# Side-chain replacements in a nanobody directed at the thioesterase PaaI

The target is the acyl-coenzyme A thioesterase PaaI from Bacteroidota, possibly a single domain of it.

Target sequence: MIVENHIQKDEFAKLIGIEILEAYNGYAKMRMPITKNHLNGLGSVQGGALFTLADYTMGAASNSMGGECVTLNAQIDYFRGKSEGVLISIAKPVKQGKTIILYDVEVRMEDTDQLIAVFRGTAFRKR

Starting nanobody (VHH), numbered sequentially along the chain: QVQLVESGGGSVQAGGSLRLSCAASGTLSDFNRVGWFRQAPGKEREGVAALNTKYGSTYYADSVKGRFTVSLDNAKNTVYLQMNSLKPEDTALYYCAATDNRDGRVLDPNDYDYWGQGTQVTVSA

Modelled complex:
Amino acid sequence: MIVENHIQKDEFAKLIGIEILEAYNGYAKMRMPITKNHLNGLGSVQGGALFTLADYTMGAASNSMGGECVTLNAQIDYFRGKSEGVLISIAKPVKQGKTIILYDVEVRMEDTDQLIAVFRGTAFRKR
Amino acid sequence: QVQLVESGGGSVQAGGSLRLSCAASGTLSDFNRVGWFRQAPGKEREGVAALNTKYGSTYYADSVKGRFTVSLDNAKNTVYLQMNSLKPEDTALYYCAATDNRDGRVLDPNDYDYWGQGTQVTVSA
């Protein structure tokens, strides 16, 4: 189930190939196949691409409950470098307030479920 | 201790089909991955097909893509390998395997912890 809203209009997410699998009730799941355009100079997925995937996943999750949510802050920890395969990103709320929603996002490999990165972010509901 | 038991092996002519089954004493969907491996005489064991139980995604060796399909039936607690368009080079002892290892590779036999005894598949020209 994917709630229709402004999140589908994100051109940067489209540019890097993020696919929305689920986005509803404060939850979201994304898929991103790794391409050469994601790779840093060492041949691994760039940290910024992983951050964008996780942040977009939180954005879809928070905006799935109505209103307009933006990222207030976030932190990401990177555990593994990968050069190929498919990434899965899942956002789940940790604490749901009316204006402030705290999220955990995990980025994992589709084939092995290997943990690639963890992201902790705060979504801010503007309206 | 988890036990895996393969069945459905046998002899077929080239171009034929077989469906292998693997039953388990423990719940297969509790493992990270379940898969099929094979070993021909004088060769090393190689990955054939695997399924990630969390995402339902499937992965295949290049030599079997488009011909073989791996699936998991949670209700029957059974993993299947549907083998179509069989060739003589598919002749091997086929093993079911499972693992909780998230740090390995999807089709590497060294990354799987639990193994069945194997079922023979023989494909004649």
């Amino acid at each position: 189930m994917i709630v229709e809203n402004h999140i589908q209009k994100d051109e940067f997410a489209k540019l890097i190939g993020i696919e929305i699998l689920e986005a509803y009730n404060g939850y979201a799941k994304m898929r991103m196949p790794i391409t050469k355009n994601h790779l840093n100079g060492l041949g691994s997925v760039q940290g910024g691409a992983l951050f964008t995937l996780a942040d977009y996943t939180m954005g879809a999750a928070s905006n799935s409950m109505g209103g307009e949510c933006v990222t207030l802050n976030a932190q990401i920890d990177y555990f593994r470098g990968k050069s190929e395969g498919v990434l899965i990103s899942i956002a789940k709320p940790v604490k749901q307030g009316k204006t402030i929603i705290l999220y955990d996002v995990e980025v994992r490999m589709e084939d092995t479920d290997q943990l690639i990165a963890v992201f902790r972010g705060t979504a801010f509901r503007k309206r | 201790q988890v036990q895996l038991v393969e069945s459905g092996g046998g002899s077929v002519q080239a171009g034929g089909s077989l469906r292998l089954s693997c039953a388990a004493s423990g719940t297969l969907s509790d493992f990270n991955r379940v898969g099929w491996f094979r070993q021909a005489p004088g060769k090393e064991r190689e990955g054939v097909a695997a399924l990630n139980t969390k995402y339902g995604s499937t992965y295949y060796a290049d030599s079997v893509k488009g011909r073989f399909t791996v699936s998991l039936d949670n209700a029957k607690n059974t993993v299947y390998l549907q083998m179509n368009s069989l060739k003589p080079e598919d002749t091997a002892l086929y093993y079911c395997a499972a693992t909780d290892n998230r740090d390995g590779r999807v089709l590497d036999p060294n990354d799987y912890d639990y193994w069945g005894q194997g079922t023979q598949v023989t494909v004649s020209a």

The starting site centers on the target's acidic Glu110–Gln114 loop, with Lys29, Arg80, Ile88 and Arg108 around it. All structures and binding outcomes here are computed predictions, not assay measurements. Each candidate carries replacements in the nanobody and is compared with the reference, the best design so far, which changes only where stated.

## p.Tyr55Phe/p.Arg102Tyr

Tyr55 (CDR2) rests against target Lys29, Ile88 and Glu110 and hydrogen-bonds to Asp113, with which Arg102 (CDR3) forms a salt bridge. Next to the reference, this candidate is predicted to bind far worse. No reliable pose emerges, perhaps because both side-chain bonds to Asp113 are removed.

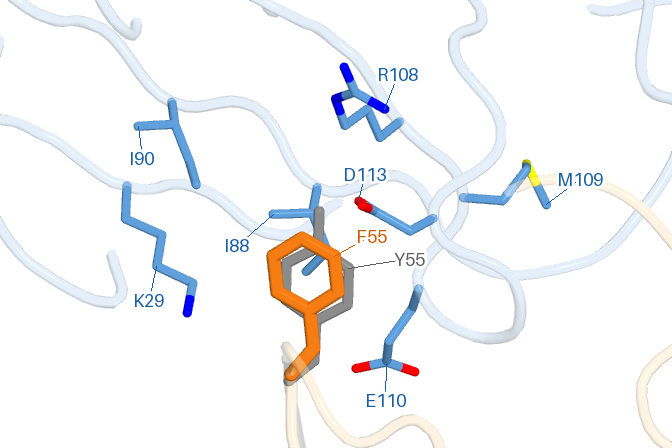
The p.Tyr55Phe site near target Lys29, Ile88, Glu110 and Asp113, with the old side chain gray, the new one orange and target residues blue. The close-ups each come from a single predicted structure, whose polar contacts are dashed; some don't hold up in repeat predictions, and the text doesn't count them.

## p.Asn32Asp/p.Ser57Thr

Asn32 (CDR1) and Ser57 (CDR2) hydrogen-bond to the backbone of target Thr112 and Glu110, respectively. After these replacements, predicted affinity is much lower. The placement is uncertain, so neither the added charge nor the added methyl can be singled out.

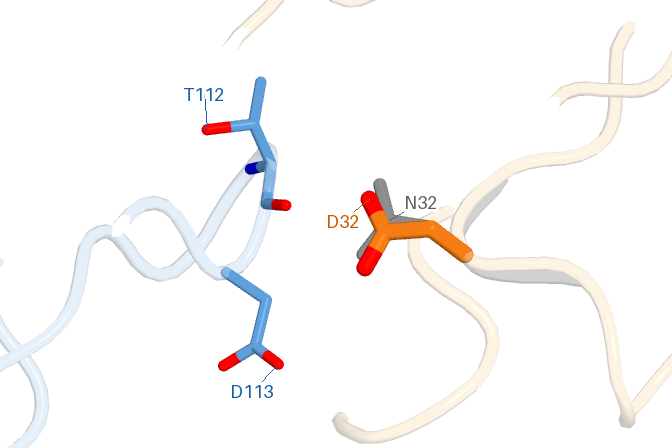
The p.Asn32Asp site beside target Thr112 and Asp113.

## p.Arg33Lys/p.Tyr55Phe

Arg33 (CDR1) lies against target Thr112, and the Tyr55 hydroxyl bonds to target Asp113. The modelled hold becomes far looser. Although both replacements are conservative, no dependable complex results, leaving the cause unresolved.

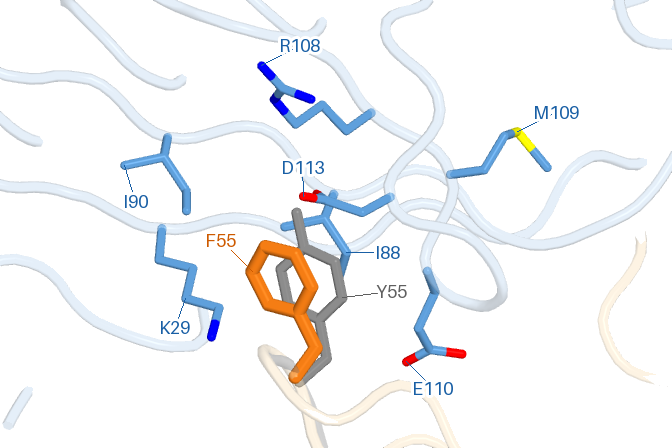
The p.Tyr55Phe site among target Lys29, Ile88, Glu110 and Asp113.

## p.Tyr55Phe/p.Arg105Ile

Tyr55 bonds to target Asp113, while Arg105 (CDR3) only grazes target Thr112. This candidate is predicted to bind worse than the reference. In a different pose, Phe55 meets target Ile90, Lys92 and Glu106, and Ile105 leans on Thr112. This packing may not repay the lost hydrogen bond.

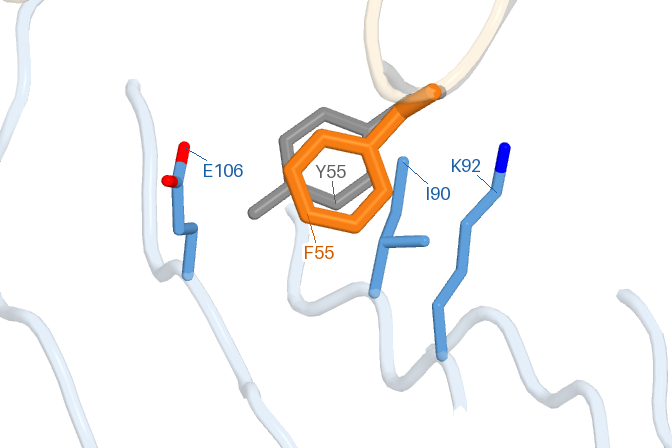
The p.Tyr55Phe site with target Ile90, Lys92 and Glu106.

## p.Tyr55Phe/p.Tyr59Phe

Both CDR2 tyrosines make hydrogen bonds, Tyr55 to target Asp113 and Tyr59 to target Glu110 and the Asp111 backbone. With both replaced, computed affinity is lower. The pose shifts, bringing Phe55 to target Ile90, Lys92 and Glu106, and Phe59 to Asp113. Binder Arg33 gains a salt bridge to Asp113, but Asn32 and Asn52 lose their bonds to the target backbone, plausibly a net loss.

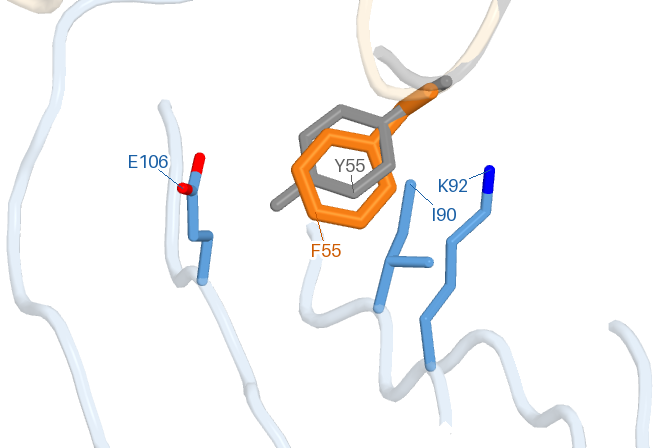
The p.Tyr55Phe site facing target Ile90, Lys92 and Glu106.

## p.Asn32Asp/p.Tyr55Phe/p.Arg102Tyr

Asn32 bonds to the backbone of target Thr112, and Tyr55 and Arg102 both engage target Asp113. The predicted grip is much looser. No credible pose is found, possibly because the binder sheds polar bonds while growing more negative beside an acidic loop.

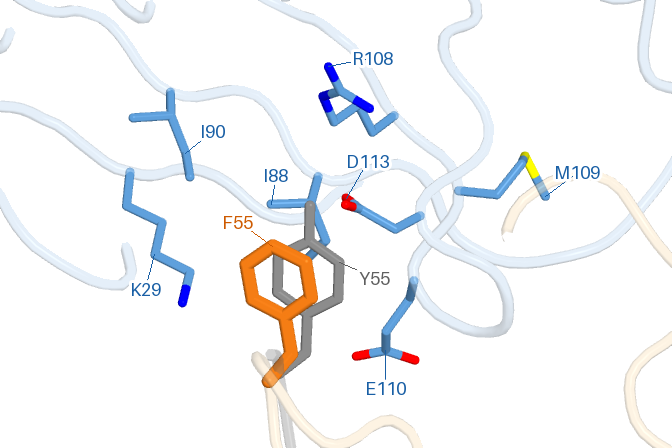
The p.Tyr55Phe site alongside target Ile88, Glu110 and Asp113.

## p.Asn32Asp/p.Arg33Lys/p.Arg105Ile

Asn32, Arg33 and, faintly, Arg105 all touch target Thr112. Next to the reference, this candidate is predicted to bind better, and it becomes the new reference.

In a shifted pose, Asp32 forms a salt bridge with target Arg108 and Lys33 with target Asp113, although each also sits near a like charge. Ile105 covers target Thr112 and Gln114. Binder Asn52 moves from target Asp111 to Asp113, and Lys54 gains a backbone hydrogen bond to target Lys92. The paired charges probably complement the target's, but each replacement has also appeared in a losing candidate, so the credit belongs to the combination.

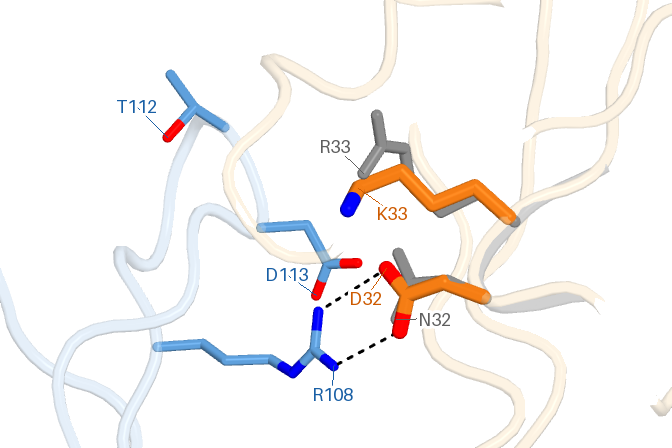
The p.Asn32Asp/p.Arg33Lys sites with target Arg108, Thr112 and Asp113.

## p.Asp32Gly/p.Tyr55Arg

Asp32 pairs with target Arg108, and Tyr55 now lies across target Ile90, Lys92 and Glu106. After these replacements, expected affinity is far lower. The complex is poorly defined, consistent with losing a salt bridge and an aromatic packing surface together.

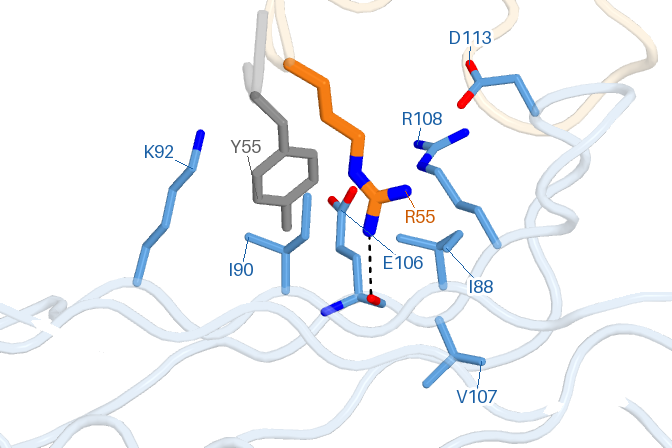
The p.Tyr55Arg site near target Ile90, Lys92, Glu106 and Arg108.

## p.Lys33Arg/p.Asp103Met

Lys33 forms a salt bridge with target Asp113, and Asp103 (CDR3) with target Arg80. The modelled hold is much looser, with no trustworthy pose. Methionine cannot pair with Arg80, and the bulkier arginine may fit poorly beside target Arg108, but these effects cannot be separated.

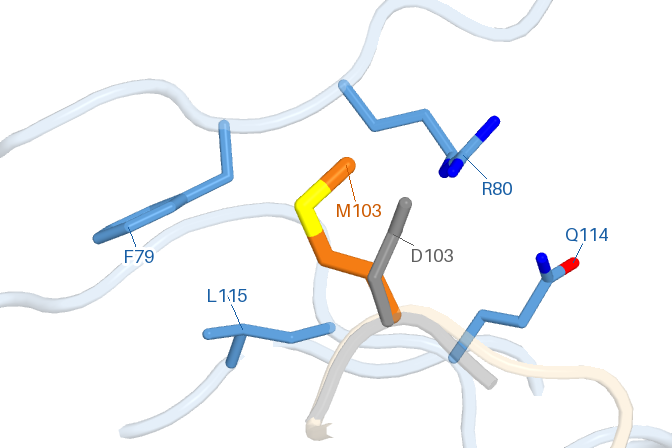
The p.Asp103Met site beside target Phe79, Arg80 and Gln114.

## p.Lys54Trp/p.Arg102Glu

Lys54 (CDR2) and Arg102 both form salt bridges with target Glu106. This candidate is predicted to bind far worse than the reference. It has no settled pose, perhaps because Glu106 loses both partners and would face another carboxylate.

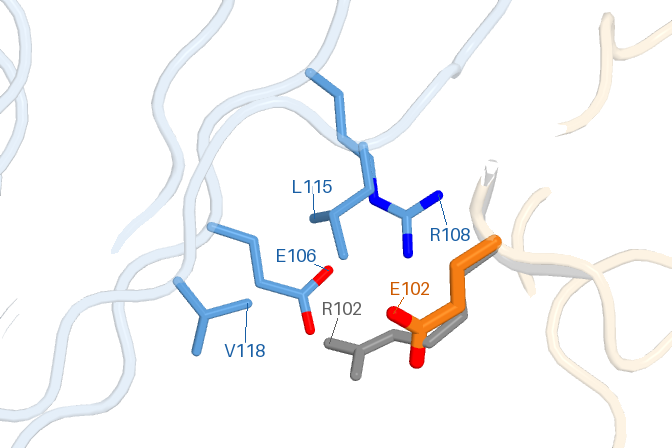
The p.Arg102Glu site with target Glu106, Arg108 and Leu115.

## p.Tyr59Phe/p.Arg102Pro

Tyr59 lies on target Asp111 and Asp113, hydrogen-bonding to the latter. Arg102 pairs with target Glu106 and contacts Leu115, but sits near the positive Arg108. After these replacements, predicted affinity is higher, and both enter the reference.

Phe59 keeps the packing without the hydrogen bond. Pro102 gives up the salt bridge but retains packing and a main-chain hydrogen bond with target Leu115, while binder Lys33 gains a bond to the Asp113 backbone. Relief of repulsion and a stiffer CDR3 may contribute, although neither replacement is tested alone.

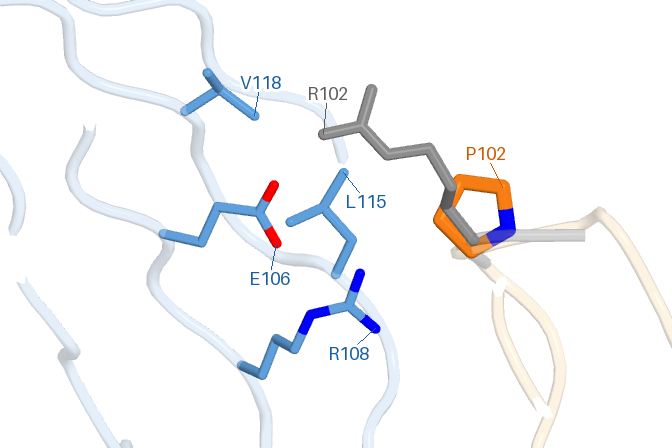
The p.Arg102Pro site near target Glu106, Arg108 and Leu115.

## p.Phe59Met/p.Val106Leu

Phe59 rests on target Asp111 and Asp113. Val106 (CDR3) nestles against target Thr112 and Asp113, bonding to Thr112 backbone to backbone. The computed hold is far looser, and the placement is unreliable. Both positions stay hydrophobic, suggesting that shape matters at one or both.

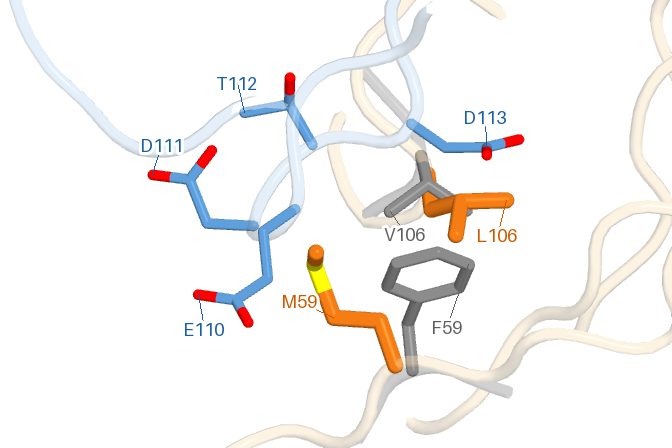
The p.Phe59Met/p.Val106Leu sites along target Asp111, Thr112 and Asp113.

## p.Asp100Leu/p.Asp103Ser

Asp100 (CDR3) has no lasting target contact, whereas Asp103 pairs with target Arg80 and bonds through its backbone to Gln114. This candidate is predicted to bind better, and it becomes the reference. Leu100 also makes no stable contact, and Ser103 keeps only the Gln114 bond. The contacts do not explain the gain, though less negative charge may suit this acidic site.

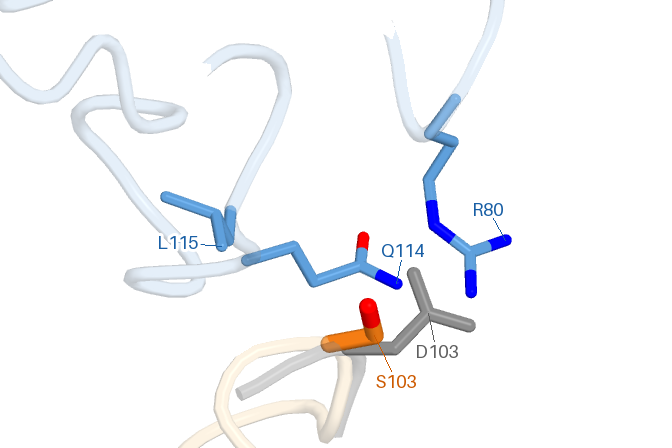
The p.Asp103Ser site with target Arg80, Gln114 and Leu115.

## p.Tyr55Gln/p.Pro102Met/p.Ser103His

Tyr55 covers target Ile90, Lys92 and Glu106, hydrogen-bonding to the last. Pro102 and Ser103 engage target Leu115 and Gln114. With all three replaced, modelled affinity is much lower.

Gln55 keeps the Glu106 bond but packs only against Ile90. Met102 and His103 preserve the backbone bonds, and His103 reaches target Phe79. However, binder Lys54 loses its salt bridge to Glu106, and Lys33 its bond to the Asp113 backbone. Losing the tyrosine and proline rings may loosen the neighboring contacts.

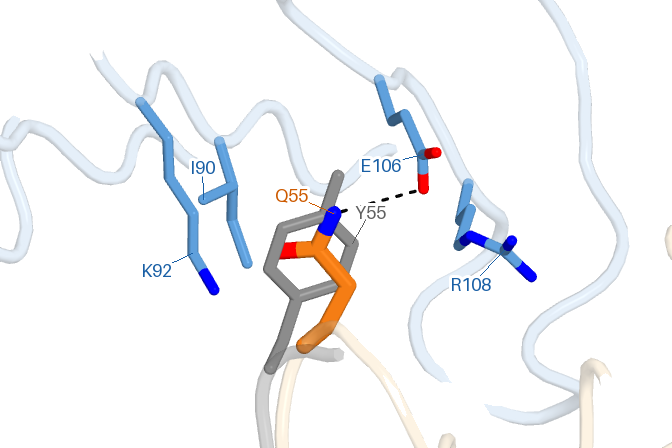
The p.Tyr55Gln site facing target Ile90, Lys92 and Glu106.

## p.Ser103Asp/p.Ile105Leu

Ser103 bonds through its backbone to target Gln114, and Ile105 lies over Thr112 and Gln114. The predicted grip is looser. Asp103 restores the salt bridge to target Arg80 and Leu105 touches the same partners as before, but binder Lys33 loses its bond to the target Asp113 backbone. The Arg80 pairing apparently does not ensure a gain.

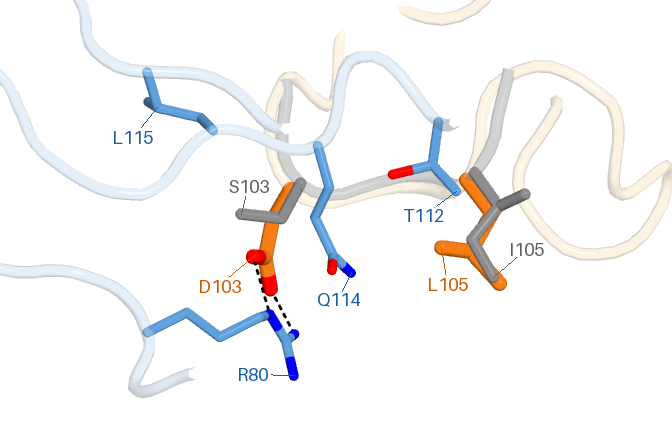
The p.Ser103Asp/p.Ile105Leu sites near target Arg80, Thr112 and Gln114.

## p.Asn52Pro/p.Phe59Leu

Asn52 (CDR2) hydrogen-bonds to target Asp113, against which Phe59 also rests. Next to the reference, this candidate is predicted to bind far worse. No convincing pose forms, possibly because proline cannot donate that bond and leucine lacks a flat ring.

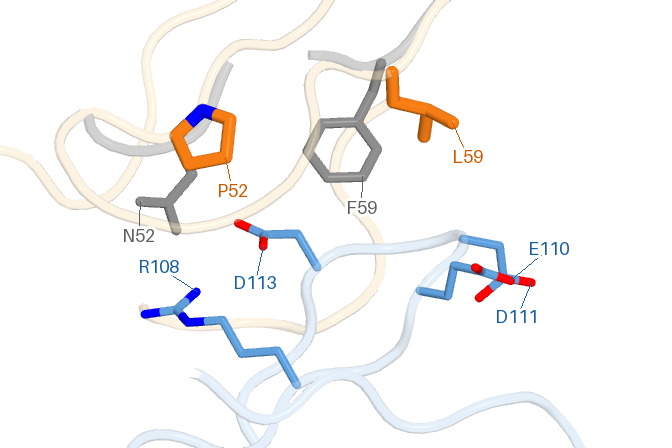
The p.Asn52Pro/p.Phe59Leu sites beside target Asp111 and Asp113.

## p.Asp32Tyr/p.Lys33His/p.Ser103Asp

Asp32 and Lys33 pair with target Arg108 and Asp113, while Ser103 bonds to target Gln114. After these replacements, computed affinity is far lower. Tyr32 only brushes target Glu106 and Arg108, His33 hydrogen-bonds to Asp113, and Asp103 pairs with Arg80. Binder Pro102 trades target Leu115 for a backbone bond to Arg108, and Tyr55 loses its bond to Glu106. Removing both CDR1 salt bridges probably unsettles the wider interface.

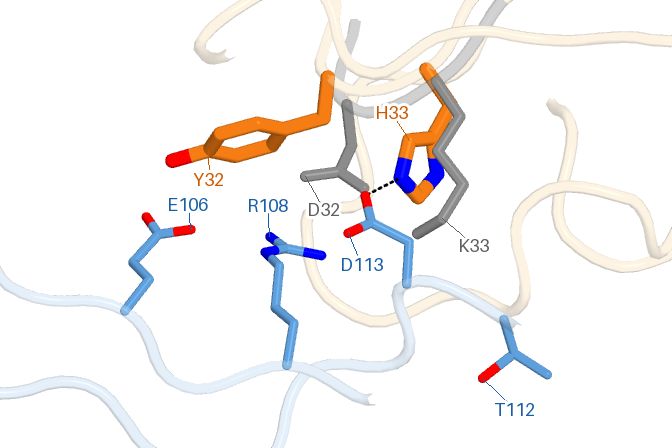
The p.Asp32Tyr/p.Lys33His sites with target Glu106, Arg108 and Asp113.

## p.Asn52Lys/p.Phe59Asn

Asn52 bonds to target Asp113, and Phe59 covers Asp111 and Asp113. The expected hold is much looser, with no clear pose. Lysine could in principle complement these acids, so its length or the loss of the ring may be responsible.

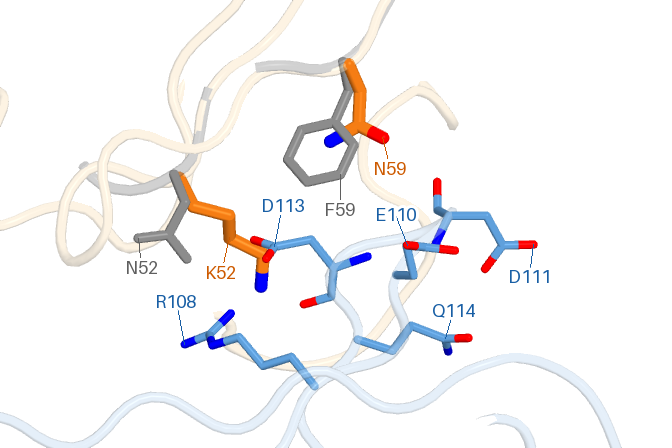
The p.Asn52Lys/p.Phe59Asn sites near target Glu110, Asp111 and Asp113.

## The resulting design and what the predictions favor

The best design carries p.Asn32Asp/p.Arg33Lys/p.Tyr59Phe/p.Asp100Leu/p.Arg102Pro/p.Asp103Ser/p.Arg105Ile. It is predicted to bind far better than the starting nanobody, with a confidently modelled interface.

Final sequence: QVQLVESGGGSVQAGGSLRLSCAASGTLSDFDKVGWFRQAPGKEREGVAALNTKYGSTFYADSVKGRFTVSLDNAKNTVYLQMNSLKPEDTALYYCAATLNPSGIVLDPNDYDYWGQGTQVTVSA

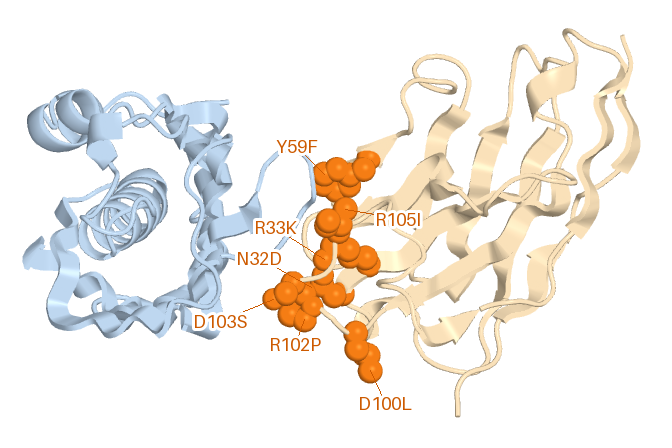
The whole final complex, with the target pale blue, the binder pale orange and side chains that differ from the start as orange spheres.

Because replacements always come in groups, individual preferences are inferred. The predictions favor an acid at binder position 32 opposite target Arg108, and lysine at 33 opposite target Asp113, supported by a small hydrogen-bond donor, Asn52. On the target's strands, they favor Lys54 pairing with Glu106, and Tyr55 covering Ile90 and Lys92 while bonding to Glu106.

Along the target's Asp111–Leu115 loop, they favor an aromatic ring at binder position 59, branched hydrophobic Ile105 and Val106, and compact Pro102 and Ser103. Backbone hydrogen bonds from binder positions 102, 103 and 106 reach target Leu115, Gln114 and Thr112, respectively.

The predictions disfavor combinations that remove the CDR1 salt bridges, replace Tyr55 or Asn52, take the ring from position 59, or add negative charge to CDR3, even where that charge restores a salt bridge with target Arg80.